Client: The target is the type II toxin-antitoxin system HicB family antitoxin from Chloroflexota: MTRYRLPIEIQFLEEGYYLATSPALPGFLVQAETVEEVLRLAPGVAQRLIEAMREKGVPLPQALQSIEPPFHAELLVPV

My starting antibody Fv is VH: QVQLVESGPGRVKPSQTLSLTCTVSGDSVSNNEYSWNWIRQPAGKELEWIGRIFPTGNTKYNPSLKSRVTISVDRSKNEFSLTLNSVTAADTAVYFCGRHSVRSRRTYWGQGTLVTVSS VL: AIQMTQSPSTLSASVGDRVTITCRASQDVKKLLAWYQQKPGKAPKLLIYDASKLHSGVPTRFSGSGSGTEFTLTISSLQPDDFASYYCQQSRGTWTFGRGTKVEIK

Consultant: Take every structure and binding effect here as a computed prediction, not a measurement.

Client: Numbering each chain sequentially, VH Tyr34 grazes the target's Gln31, and VH Phe54 packs against its Tyr17 and Gln31. What would you expect VH Tyr34Phe + VH Phe54Leu to do to binding?

Consultant: Probably weaken it greatly. No reliable binding arrangement emerges. Losing the ring at 54 may matter, but the two replacements can't be separated.

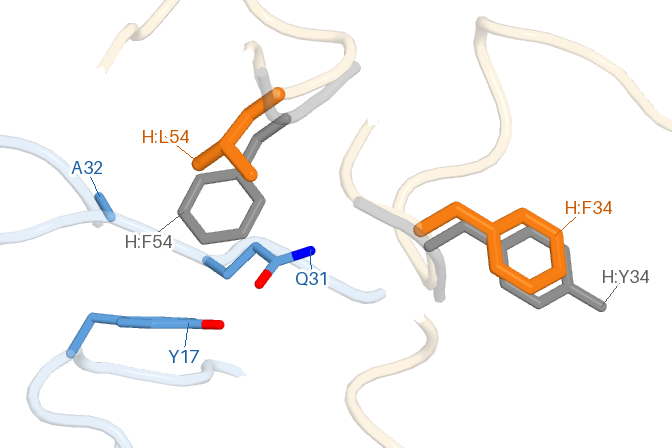
VH Tyr34Phe + VH Phe54Leu near the target's Tyr17 and Gln31, with old side chains gray, new ones orange and target residues blue. Throughout, dashed lines are the polar contacts of just the one model drawn; the description keeps to bonds found in a majority of the models.

Client: VH Glu33 lies against the target's Leu29 and hydrogen-bonds through backbone to Gln31, while VH Arg52 salt-bridges to the target's own Glu33. Does VH Glu33Tyr + VH Arg52Asn help or hurt?

Consultant: It is predicted to hurt badly, leaving the placement uncertain. Asparagine cannot form that salt bridge, though the bulky tyrosine could also be responsible.

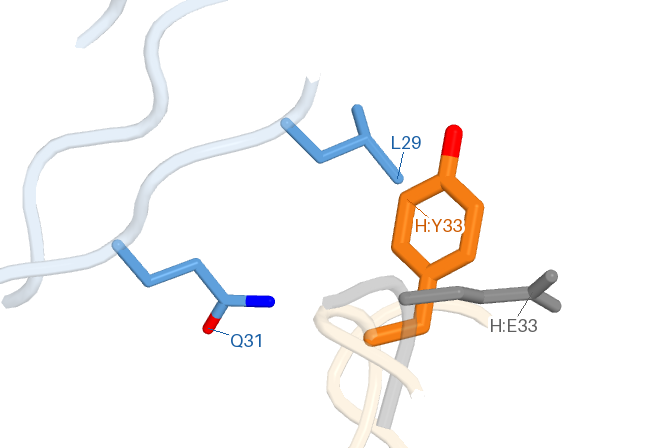
VH Glu33Tyr beside the target's Leu29 and Gln31.

Client: VH Lys60 also pairs with the target's Glu33, and VL Gly93 bonds backbone to backbone with its Glu15. Does VH Lys60Asn + VL Gly93Tyr make the binder stick better?

Consultant: No, predicted binding is far worse, with no trustworthy fit. The variant gives up a charge pair and may crowd a close backbone approach.

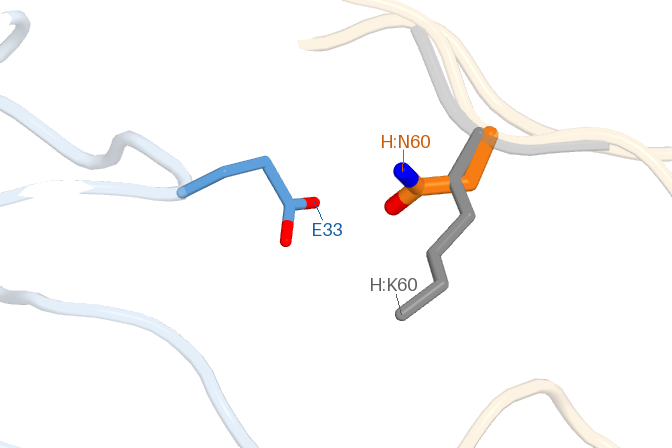
VH Lys60Asn near the target's Glu33, with the variant laid onto the earlier design's pose.

Client: VH Arg103 hydrogen-bonds to the target's Pro26 backbone and rests on Leu29; VL Ser91 just brushes its Glu15. Does VH Arg103Ser + VL Ser91Val outperform the starting design?

Consultant: No, it underperforms heavily in the predictions, and its position is unresolved. Serine may be too short to cover Leu29, but valine could contribute too.

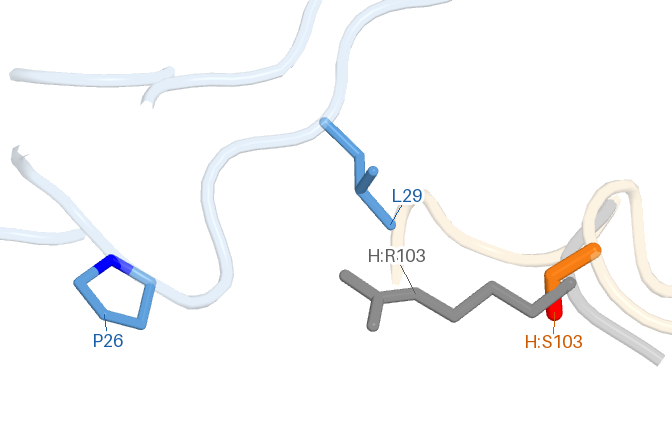
VH Arg103Ser with the target's Pro26 and Leu29.

Client: Is VH Phe54Ser, removing the ring against the target's Tyr17 and Gln31, deleterious?

Consultant: Yes, it is predicted to be. Serine keeps no lasting contact. VH Arg52 trades its salt bridge for contact with the target's Tyr17, and other hydrogen bonds reshuffle. That apparently cannot make up for the ring's broad packing surface.

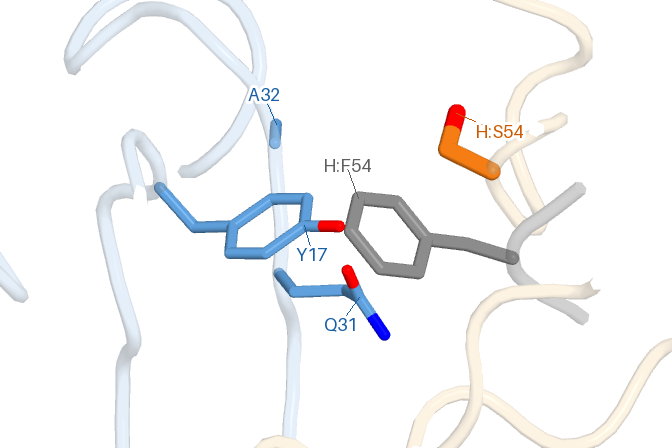
VH Phe54Ser by the target's Tyr17, Gln31 and Ala32.

Client: VH Arg105 salt-bridges to the target's Glu15, and VL Arg92 skims its Glu14 and Glu15. Is binding worse or better with VH Arg105Met + VL Arg92Phe?

Consultant: Much worse, as modelled, with no credible complex. Stripping positive charge from beside an acidic loop is the likely cause.

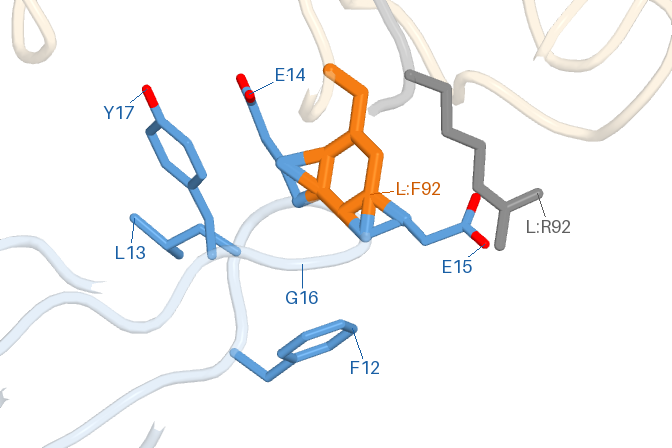
VL Arg92Phe along the target's stretch from Phe12 to Tyr17.

Client: VL Ser91 hardly reaches the target's Glu15. What would you expect from VL Ser91Asp alone?

Consultant: Probably little change, so the starting design remains the current lead. Aspartate puts a like charge near Glu15, and the target's Leu19 and Pro26 lose contacts. New ones, from VH Arg52 to its Tyr17, VH Asn58 to its Gln31 and VH Lys60 to its Glu33, may compensate.

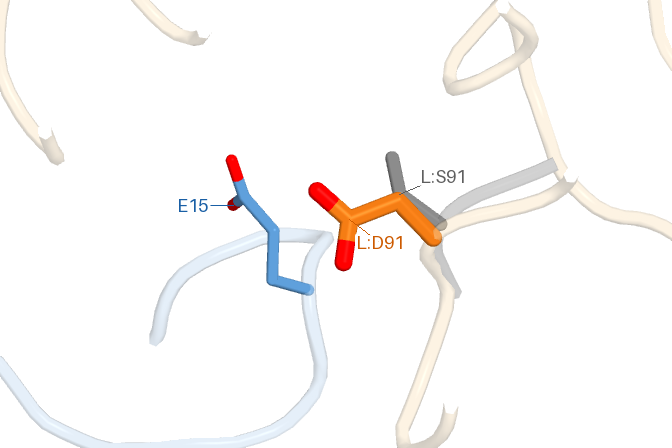
VL Ser91Asp near the target's Glu15.

Client: Does VH Tyr34Trp, replacing the tyrosine that grazes the target's Gln31, help or hurt?

Consultant: It helps predicted binding and becomes the current lead. Tryptophan makes no persistent target contact, so it may act by reshaping neighbouring loops. VH Arg52 now packs against the target's Tyr17, while VH Asn58 and VL Arg92 hydrogen-bond to the backbone of its Gln31 and Glu14, respectively. VH Glu33 loses its bond to Gln31, and VH Val102 leaves Leu19.

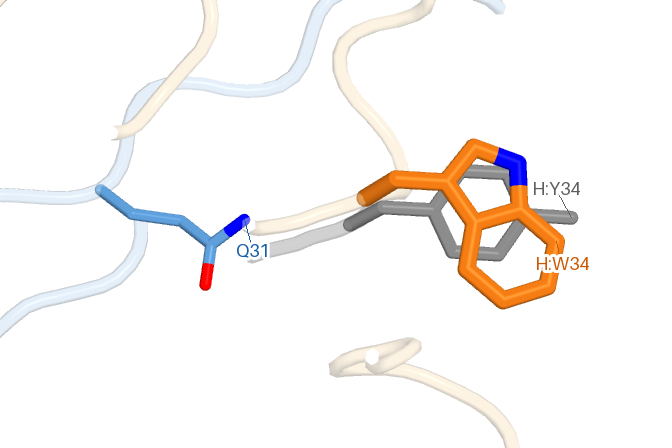
VH Tyr34Trp with the target's Gln31.

Client: In this lead, VH Val102 sits against the target's Gln31, and VH Arg105 bridges both its Glu14 and Glu15. Does VH Val102Ile + VH Arg105Lys make it stick better?

Consultant: No, computed binding drops sharply. Isoleucine reaches further, adding the target's Leu13, Tyr17 and Leu19, but lysine pairs only with Glu15. Arginine's broad, forked tip may be needed to span both glutamates, although isoleucine's effect isn't isolated.

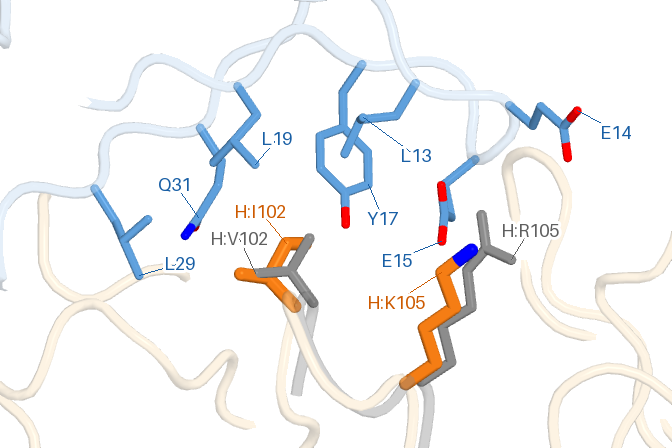
VH Val102Ile + VH Arg105Lys among the target's Leu13, Glu14, Glu15, Tyr17, Leu19 and Gln31.

Client: VH Asn58 bonds to the target's Gln31 backbone, and VH Arg105 holds both glutamates. Does VH Asn58Phe + VH Arg105Ser outperform the current lead?

Consultant: No, it is predicted to fall far short. Phenylalanine packs against the target's Tyr17, Gln31, Ala32 and Glu33, while serine only hydrogen-bonds to Glu15. VL Arg92 gains a salt bridge to Glu14, but VH Arg52 loses its own. The added packing seemingly cannot repay the lost polar contacts.

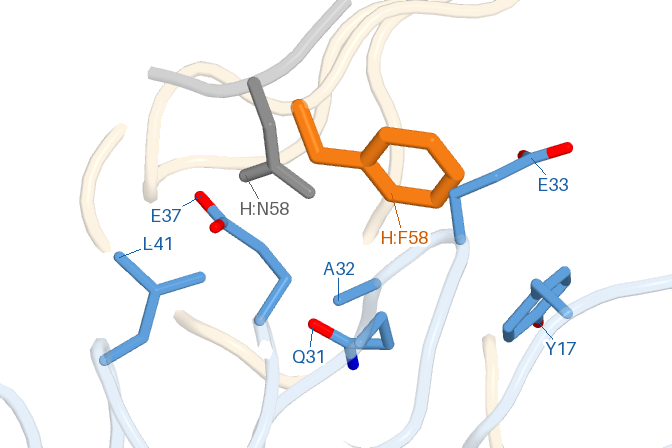
VH Asn58Phe with the target's Tyr17, Gln31, Ala32 and Glu33.

Client: VH Phe54 covers the target's Tyr17 and Gln31, and VL Leu32 lies along its Glu14 and Glu15. Is VH Phe54Leu + VL Leu32Phe deleterious?

Consultant: Yes, severely so in the predictions, with no dependable docking. Leucine lacks the flat face at 54 and phenylalanine may crowd the acidic loop; either could be responsible.

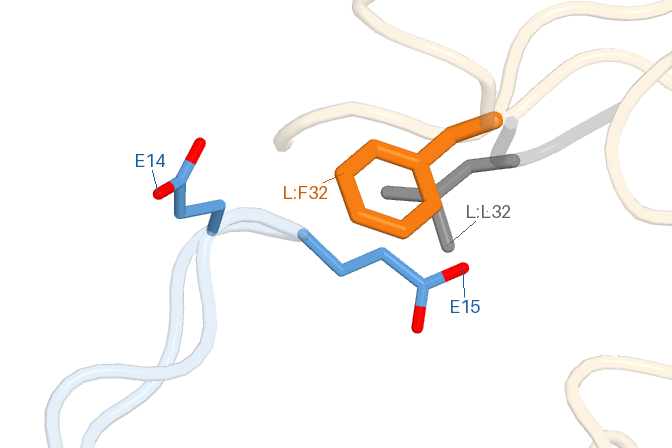
VL Leu32Phe beside the target's Glu14 and Glu15.

Client: Is binding worse or better with VH Arg105Asp alone, replacing the arginine that bridges the target's Glu14 and Glu15?

Consultant: Far worse, by prediction, and the complex is ill-defined. Reversing the charge presumably turns attraction into repulsion.

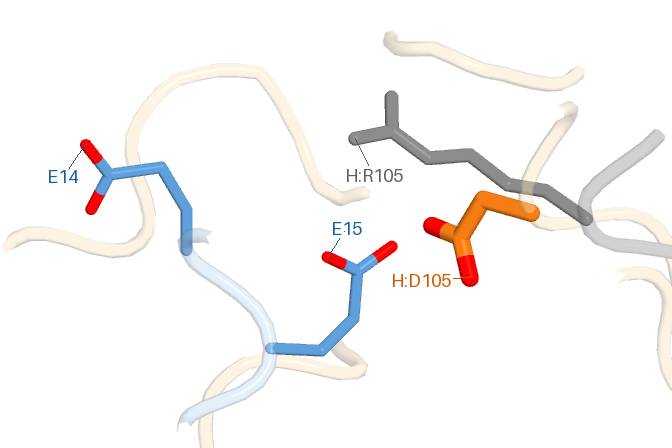
VH Arg105Asp with the target's Glu14 and Glu15.

Client: What would you expect from VL Leu32Asn, where leucine lies against those same glutamates?

Consultant: Probably much weaker binding. Asparagine still touches both and adds a hydrogen bond to the Glu14 backbone. VH His100 and VH Val102 gain contacts too, but VH Arg105 loses Glu14. Leucine may help hold the loop where that arginine can span it.

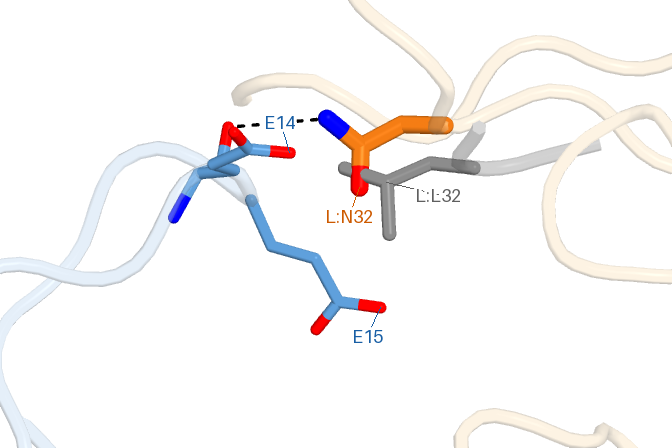
VL Leu32Asn against the target's Glu14 and Glu15.

Client: Does VH Phe54Glu, replacing the ring on the target's Tyr17 and Gln31, help or hurt?

Consultant: It is expected to hurt greatly, and no convincing fit is found. Glutamate likely sacrifices the packing while bringing negative charge near the target's Glu33.

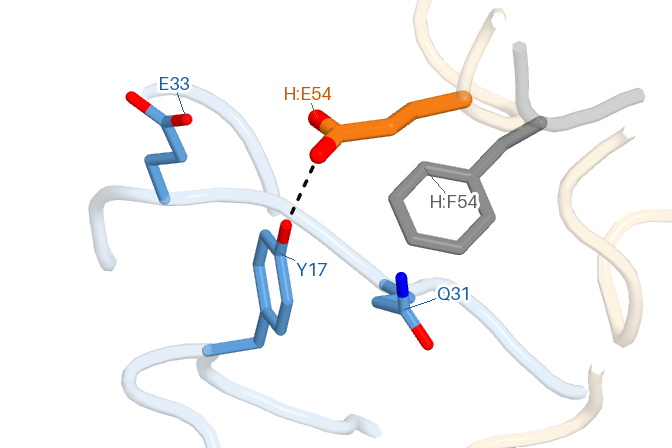
VH Phe54Glu near the target's Tyr17, Gln31 and Glu33.

Client: Besides that ring, the current lead has VH Arg103 bonding to the target's Pro26 backbone. Does VH Phe54Trp + VH Arg103Leu make it stick better?

Consultant: Yes, predicted binding improves, and both replacements are kept. Tryptophan preserves the packing and adds a hydrogen bond to Gln31, while leucine settles against the target's Leu29. VH Arg52 loses Tyr17 and its salt bridge. A larger ring and a hydrophobic pairing plausibly outweigh the losses, though neither can be credited alone.

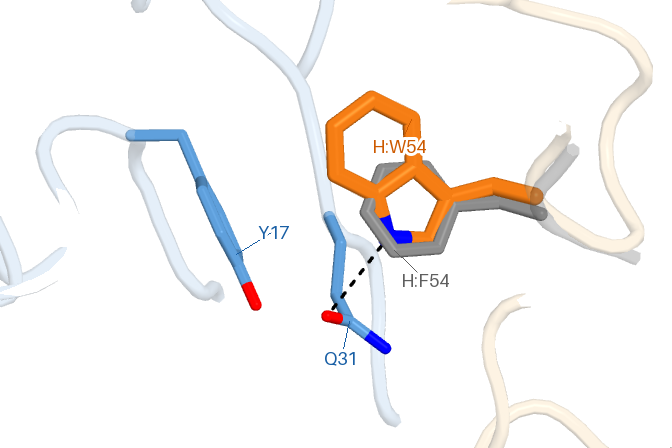
VH Phe54Trp with the target's Tyr17 and Gln31.

Client: Which design is best overall?

Consultant: The one carrying VH Tyr34Trp + VH Phe54Trp + VH Arg103Leu. It has a confidently modelled interface and is predicted to bind far better than the start: VH: QVQLVESGPGRVKPSQTLSLTCTVSGDSVSNNEWSWNWIRQPAGKELEWIGRIWPTGNTKYNPSLKSRVTISVDRSKNEFSLTLNSVTAADTAVYFCGRHSVLSRRTYWGQGTLVTVSS VL: AIQMTQSPSTLSASVGDRVTITCRASQDVKKLLAWYQQKPGKAPKLLIYDASKLHSGVPTRFSGSGSGTEFTLTISSLQPDDFASYYCQQSRGTWTFGRGTKVEIK

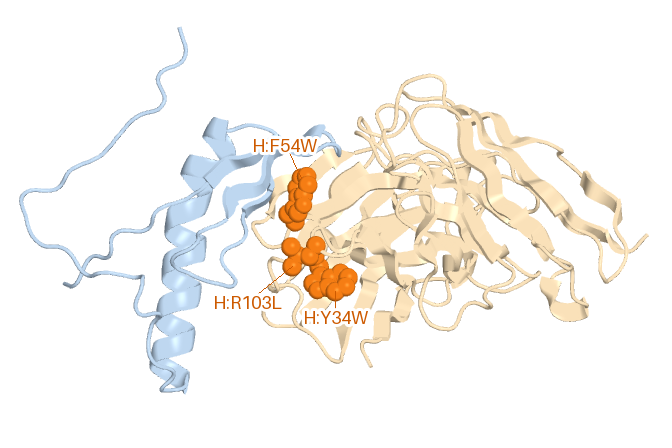
The final complex, with the target pale blue, the binder pale orange and the changed side chains as orange spheres.

Client: So what does this target want?

Consultant: At its Glu14 and Glu15 loop, the predictions favor arginine at VH 105 and leucine at VL 32, with VL Arg92 and VL Gly93 bonding to the backbone. Its Tyr17 and Gln31 suit a large aromatic at VH 54, with VH Asn32 and VH Asn58 supplying hydrogen bonds. VH Val102 and VH Leu103 cover its Leu19 and Leu29, and VH Lys60 answers its Glu33. Tryptophan at VH 34 seems to help indirectly.

The predictions argue against small or acidic residues at VH 54, asparagine at VL 32, and replacing VH Arg105, though even the lysine there comes only with a second change. Extra contacts elsewhere are no predicted bargain if that arginine's hold on both glutamates is lost.